The target was a PIN domain-containing protein from Bacteroidota.

Target sequence: MGSRYLLDSNTVIDYVGELLPEPVAMTLDSMFNEELNISIVVYIEVLGFNGRIESMKRLQAFLDMGSIYYVNRIVALQTIAIRKKHKIKLPDAIIAATAMVHNFTLLTRNTSDFKKIEGLLIANPHEL

Starting minibinder sequence: MLEELARIMRRYRRGEIHRIIAVMLRHLERELEENRESASREELEEIIEKWLSYMRIWAAYAEERRREARR

Here is the predicted structure of the unmutated complex.
Amino acid sequence: MGSRYLLDSNTVIDYVGELLPEPVAMTLDSMFNEELNISIVVYIEVLGFNGRIESMKRLQAFLDMGSIYYVNRIVALQTIAIRKKHKIKLPDAIIAATAMVHNFTLLTRNTSDFKKIEGLLIANPHEL
Amino acid sequence: MLEELARIMRRYRRGEIHRIIAVMLRHLERELEENRESASREELEEIIEKWLSYMRIWAAYAEERRREARR
Repeated sequence: MGSRYLLDSNTVIDYVGELLPEPVAMTLDSMFNEELNISIVVYIEVLGFNGRIESMKRLQAFLDMGSIYYVNRIVALQTIAIRKKHKIKLPDAIIAATAMVHNFTLLTRNTSDFKKIEGLLIANPHEL
Repeated sequence: MLEELARIMRRYRRGEIHRIIAVMLRHLERELEENRESASREELEEIIEKWLSYMRIWAAYAEERRREARR
């Protein structure tokens, strides 16, 4: 019944960094109570940043509680199909492909970057 | 390990816990229920310690923020 969500990097950073309005954060709390789904690309992008050690520890603890979705052959083939059809950066194509292969709705505030991809379900965390 | 978890749960019941730790407690509860019938005691303890390791980091942060707010 309910949608299952895959997070983009900005959503992770905004949520962990407490940058979201309280109603938005509370909605995300409820969603993350059920499950937390993370692309390996998001994991790498977020934790590959040289931030303050305390902040990076919090990010890692948050991400490690989630299910990490890797780039297997099926995701790779979907990524290839997306990139043949659309001018989209590789990390974004992998994130979109991961969502499509696993039947997730991609949770992102950058909806314009993704809306052209047919079959991809998108939700903006600020509009839930 | 169990004493530390009990302290976190008491804070939760008093409404003194960070939102993200509350999410972590929900996940811990679910994982324990899913493994109750199949897991050994050692496996259940490993599940608890995994989640406590995440919660410790967030608890230290939340405590520091409370101390700063009182200044």

All structures and binding outcomes described here were estimated by computation, and none has been measured.

The Tyr61Phe variant was predicted to leave the binder less able to bind the target. In the starting design, which served as the first template, Tyr61 on the binder's third helix lay against the target's Glu18 and Arg58. Phenylalanine, the same ring without the hydroxyl, kept only the contact with Arg58. Two hydrogen bonds also disappeared, from binder His18 to target Glu18 and from binder Trp58 to the backbone of target Arg58, although the binder gained some packing on target Tyr15. A ring with a polar tip seemed to suit this charged patch better than a wholly nonpolar one. The edit was dropped.

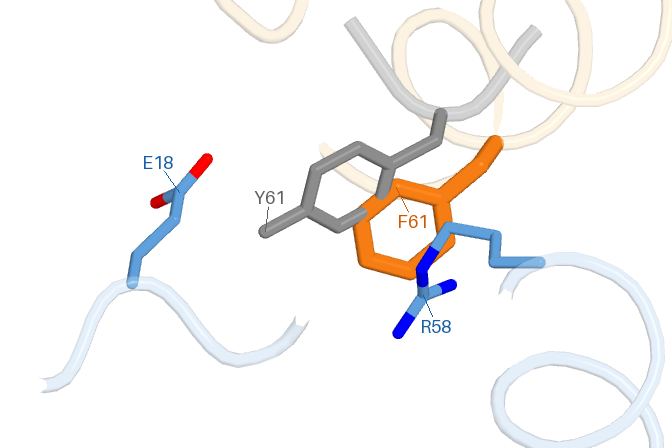
Tyr61Phe beside target Glu18 and Arg58, with the old side chain in gray, the new one in orange and the target's residues in blue. Here and below, any dashes link polar atoms that lie close in one sampled model; the text follows the consensus of the predictions, so the two can differ.

The Tyr54Phe variant bound the target about equally well, according to the prediction. Tyr54, also on the third helix, rested on the target's Ala61, Asp64 and Met65 and made a hydrogen bond to the backbone of Asp64. Phenylalanine stayed on Asp64 and Met65 but gave up that bond and the contact with Ala61. Elsewhere, binder Arg19 picked up target Tyr15 and a salt bridge with Glu22, and binder Ile20 reached target Val16. Either the hydroxyl contributed little or these gains made up for it. The template kept its tyrosine.

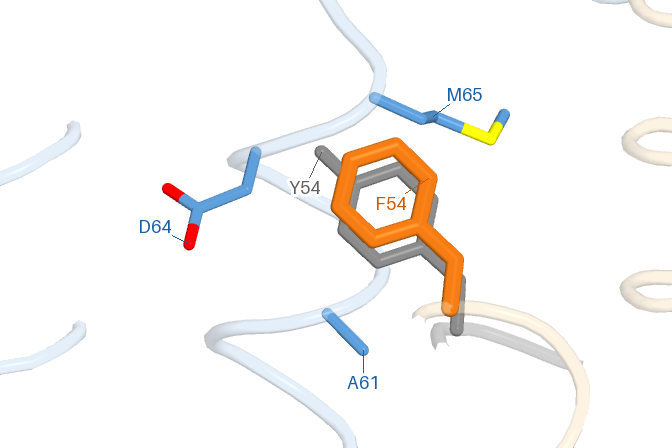
Tyr54Phe with target Ala61, Asp64 and Met65.

With Arg26Leu, the binder was expected to bind less tightly. Arg26, on the binder's second helix, had lain against the target's Asn33. The variant could not be placed on the target with confidence, so there were no new contacts to compare. A short, branched hydrocarbon may have been a poor substitute for a long, polar side chain next to an exposed amide. Arginine was retained.

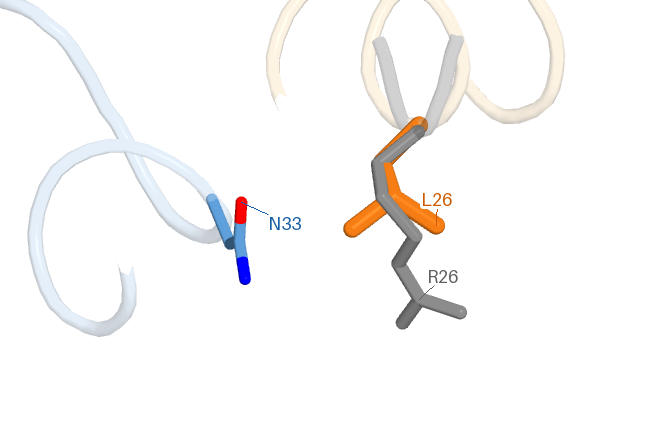
Arg26Leu with target Asn33.

The Arg30Tyr variant was also predicted to weaken the binder's hold on the target. Arg30, one turn further along the second helix, donated a hydrogen bond to the backbone of target Asn33. Tyrosine lost this bond and only grazed the target's Asn33 and Glu34. The flexible arginine could presumably bring a donor to the backbone carbonyl where a rigid ring could not. New hydrogen bonds between binder Arg19 and target Tyr15 did not make up the difference, and the edit was discarded.

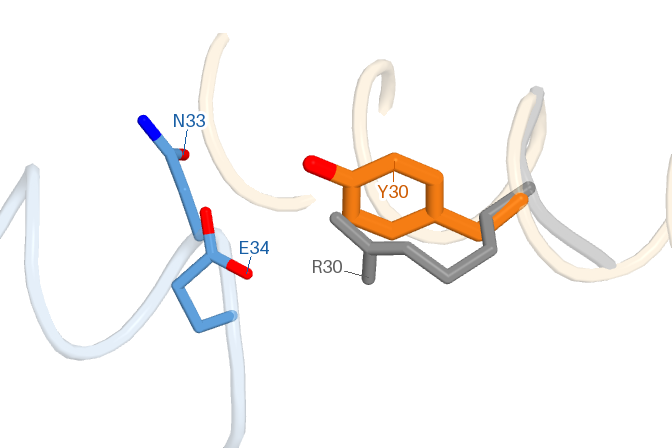
Arg30Tyr with target Asn33 and Glu34.

The Tyr54Trp variant bound the target better in the prediction. Like tyrosine, tryptophan covered the target's Ala61, Asp64 and Met65, though without the hydrogen bond to the Asp64 backbone. Binder Arg19 and Ile20 gained the same contacts as they had with Tyr54Phe, so those alone were unlikely to explain the improvement. The more plausible difference was the larger indole ring, which kept the contact with Ala61 and could bury more of the nonpolar surface around Met65. Together, the two variants suggested that coverage mattered more here than the hydrogen bond. This variant became the template.

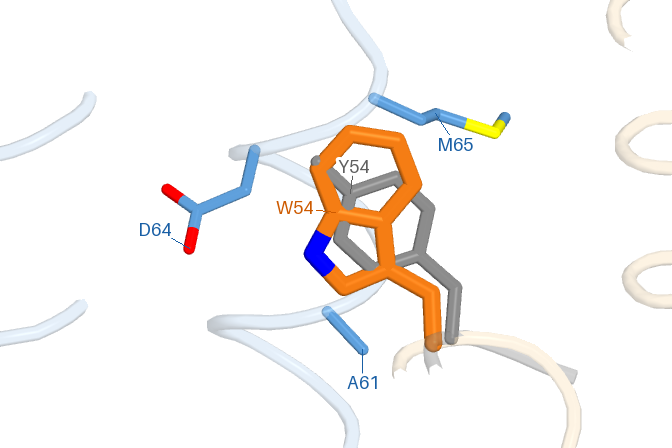
Tyr54Trp with target Ala61, Asp64 and Met65.

With Arg26Met/Tyr61Glu, the binder was expected to bind far less tightly. Methionine still touched target Asn33 and glutamate still touched target Arg58, as the residues they replaced had done. However, binder His18 traded its hydrogen bond to target Glu18 for bonds to the backbone of Tyr15 and Val16, and binder Ile20 and Val23 lost their contacts with target Val16 and Met65, respectively. Glutamate removed an aromatic ring and put a negative charge near the target's Glu18, which may have outweighed any attraction to Arg58. Methionine also removed a positive charge, and the loss could not be divided between the two edits. Neither was kept.

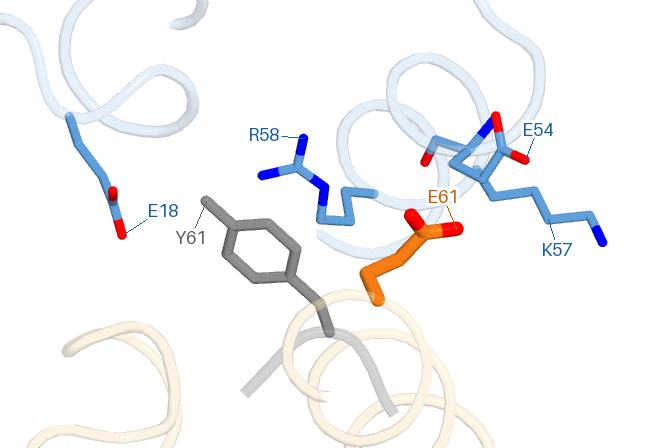
Tyr61Glu with target Glu18, Glu54, Lys57 and Arg58.

The Val23Ile variant was predicted to make the binder better able to bind the target. In the template, Val23 on the second helix sat against the target's Phe32 and Met65, and isoleucine met the same two residues. Isoleucine keeps valine's branched shape and adds one carbon, so it probably filled this hydrophobic spot more completely. The edit joined Trp54 in the template.

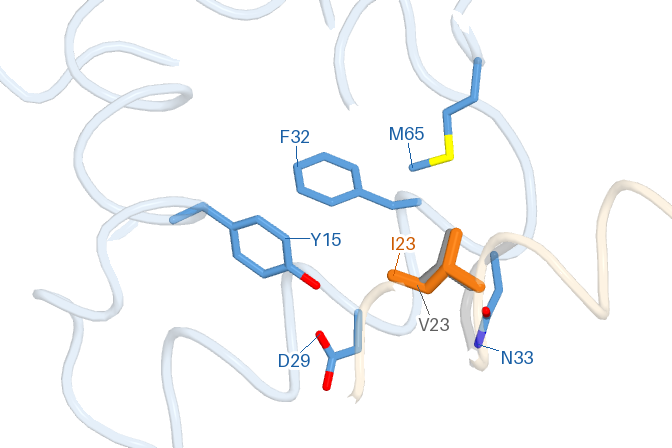
Val23Ile with target Tyr15, Asp29, Phe32, Asn33 and Met65.

The Arg13Glu/Ile57Pro variant bound the target better, as modelled. Position 13, on the binder's first helix, had no consistent contact with the target as either arginine or glutamate. At position 57, on the third helix, proline lay against the target's Lys57 and Arg58 just as isoleucine had. The one new contact was a hydrogen bond from binder His27 to the backbone of target Asn33. Proline lacks a backbone NH and often bends a helix, so it may have adjusted how the binder sat, but this variant alone could not separate that from the charge reversal at position 13. Both edits were carried forward.

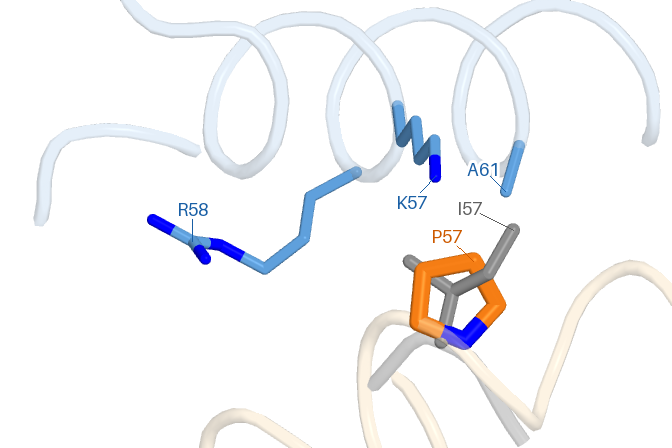
Ile57Pro with target Lys57, Arg58 and Ala61.

With Pro57Leu, the binder was expected to bind less tightly. Leucine kept the contact with target Lys57 but lost the one with Arg58. On the second helix, binder Ile23 no longer touched target Asn33, and binder His27 lost its hydrogen bond to that residue's backbone. Although leucine is normally much more comfortable in a helix, proline's compact ring or its effect on the backbone apparently let both helices settle better on the target. Proline stayed in the template.

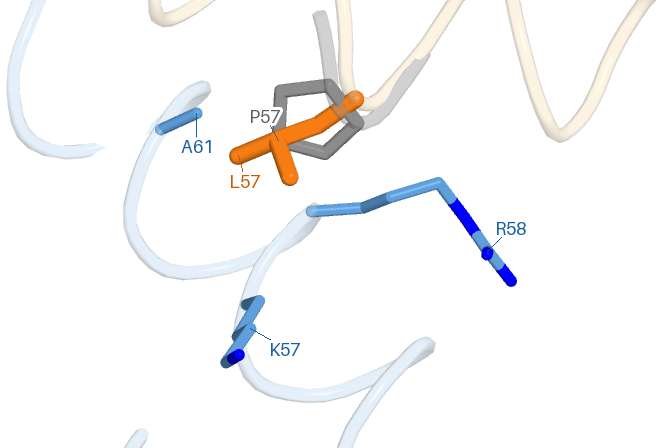
Pro57Leu with target Lys57, Arg58 and Ala61.

The Arg19Tyr variant was predicted to leave the binder much less able to bind the target. Arg19, near the start of the second helix, lay against the target's Tyr15 and Asp29 and formed salt bridges with both Glu22 and Asp29. With tyrosine, no reliable bound arrangement emerged. A neutral ring cannot balance two carboxylates, so the loss of the positive charge was the likeliest cause, perhaps compounded by the ring's shape. The edit was rejected.

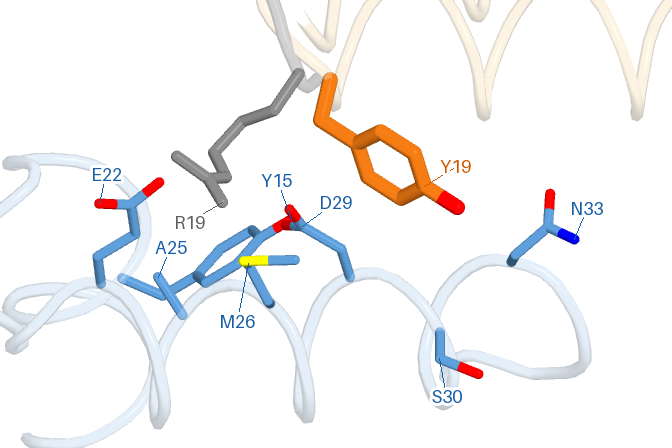
Arg19Tyr with target Tyr15, Glu22, Ala25, Met26, Asp29, Ser30 and Asn33.

The Ile20Ala/Met24Trp variant bound the target far worse in the prediction. Both positions were on the second helix, where Ile20 met the target's Tyr15 and Phe62, and Met24 met its Ala61 and Met65. The variant's position on the target was too uncertain to assign contacts. Alanine could have left a cavity beside the two aromatic rings, and tryptophan could have crowded a space that flexible methionine fitted. Either or both might have been responsible, and the template was unchanged.

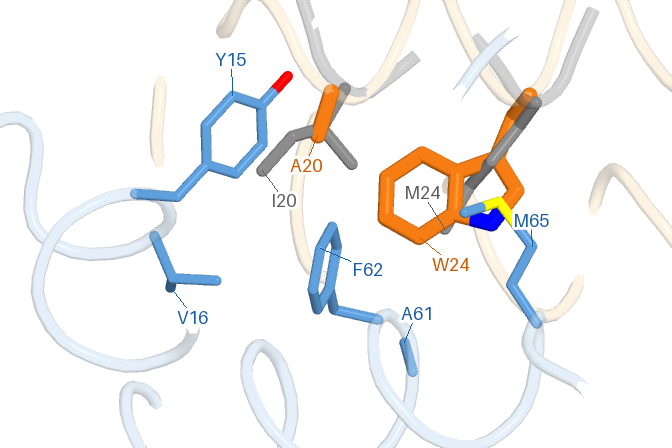
Ile20Ala/Met24Trp with target Tyr15, Val16, Ala61, Phe62 and Met65.

With Pro57Ile, the binder was expected to bind less tightly. This edit restored the starting residue while leaving Glu13 in place, so it isolated position 57 and showed that proline itself contributed to the predicted binding. Isoleucine touched the same target residues, Lys57 and Arg58, and binder Arg30 even gained a hydrogen bond to the backbone of target Glu34. The contacts therefore did not explain the decline. With both leucine and isoleucine falling short, proline's size or backbone geometry remained the likely reason, and it was retained.

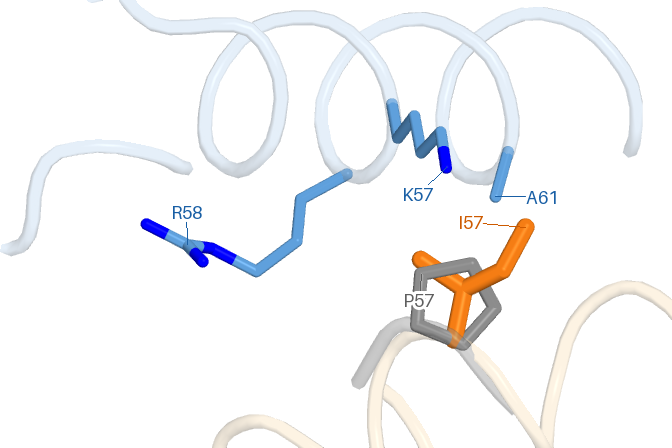
Pro57Ile with target Lys57, Arg58 and Ala61.

The Glu34Arg/Arg65Lys variant was predicted to leave the binder about as able to bind the target as before. Binder position 34, on the second helix, made no lasting target contact with either charge. Arg65, on the third helix, had formed a salt bridge with target Glu18, which the shorter lysine did not maintain, while binder Tyr61 gained packing against that glutamate. The salt bridge seemed dispensable, perhaps because it was exposed to water and Glu18 had other partners. Neither edit was adopted.

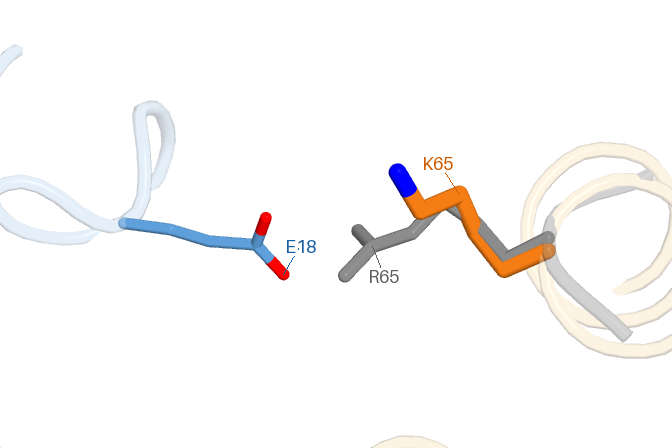
Arg65Lys with target Glu18.

The Tyr61Ala variant bound the target far worse, according to the prediction. In this template, Tyr61 made a hydrogen bond to target Glu18 and lay against Arg58. Alanine still touched Arg58, but it lost the hydrogen bond and offered only a methyl group in place of the ring. Phenylalanine, on an earlier template, had removed just the hydroxyl and cost less. This suggested that both parts of tyrosine counted, the ring for covering Arg58 and the hydroxyl for meeting Glu18. Tyrosine was kept.

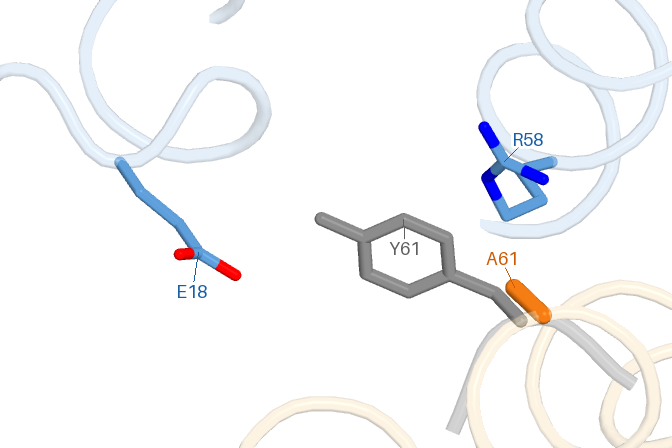
Tyr61Ala with target Glu18 and Arg58.

With Lys50Arg/Arg65Lys, the binder was expected to bind about as tightly as the template. Position 50, on the third helix, had no persistent target contact before or after. Lysine at position 65 again let go of target Glu18, and binder Tyr61 again moved against it. The same result with a different accompanying edit strengthened the inference that this salt bridge added little. The template stayed as it was.

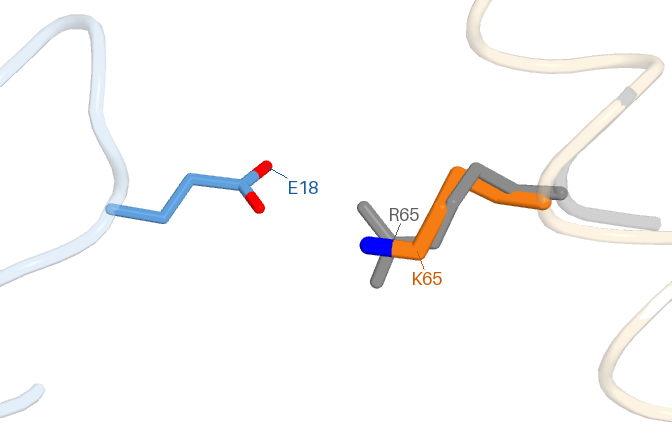
Arg65Lys with target Glu18.

The Lys50Arg/Arg71Gln variant was predicted to leave binding roughly unchanged. Neither position 50 nor position 71, the binder's last residue, engaged the target steadily with its old or new side chain. Exchanging one polar residue for another away from the interface would be expected to matter little. The edits were not carried forward.

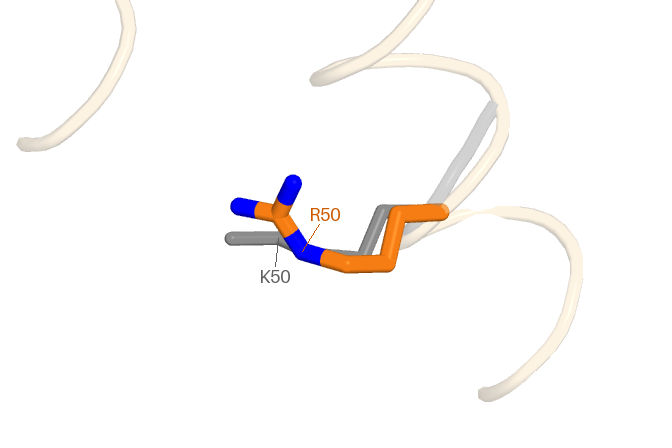
Lys50Arg, with no target residue near enough to be drawn.

The best design overall carried Arg13Glu/Val23Ile/Tyr54Trp/Ile57Pro. It was predicted to bind far better than the starting design, and its interface was modelled with confidence.

Final sequence: MLEELARIMRRYERGEIHRIIAIMLRHLERELEENRESASREELEEIIEKWLSWMRPWAAYAEERRREARR

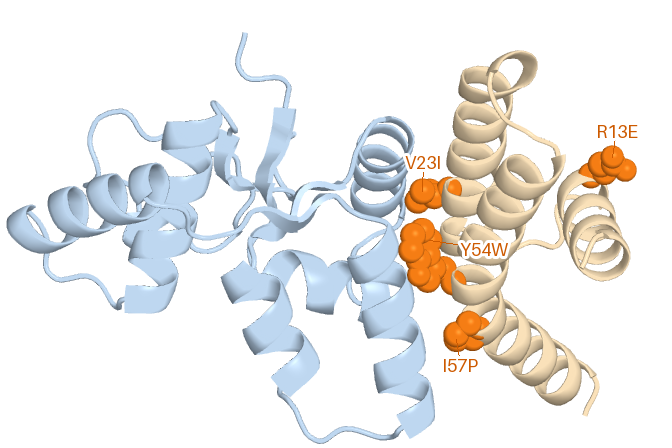
The final complex, with the target in pale blue, the binder in pale orange and the side chains that differ from the start as orange spheres.

Overall, the predictions favored close hydrophobic coverage of the target's Tyr15, Val16, Phe32, Ala61, Phe62 and Met65. Binder Ile20, Ile23, Met24, Trp51, Trp54 and Trp58 supplied it, with isoleucine preferred to valine at 23 and tryptophan to the smaller rings at 54. Beside target Lys57 and Arg58, proline at binder position 57 was favored over larger aliphatic residues.

Around this core, the predictions favored specific polar partners: arginine at binder position 19 for target Glu22 and Asp29, tyrosine at 61 for target Glu18 and Arg58, and arginines at 26 and 30 by target Asn33. Binder His18 and His27 added hydrogen bonds but were never varied. The changes to avoid were replacing those arginines with leucine or tyrosine, stripping Tyr61 of its hydroxyl or ring, and shrinking position 20 while enlarging 24. The substitutions tried at binder positions 34, 50, 65 and 71 made little predicted difference.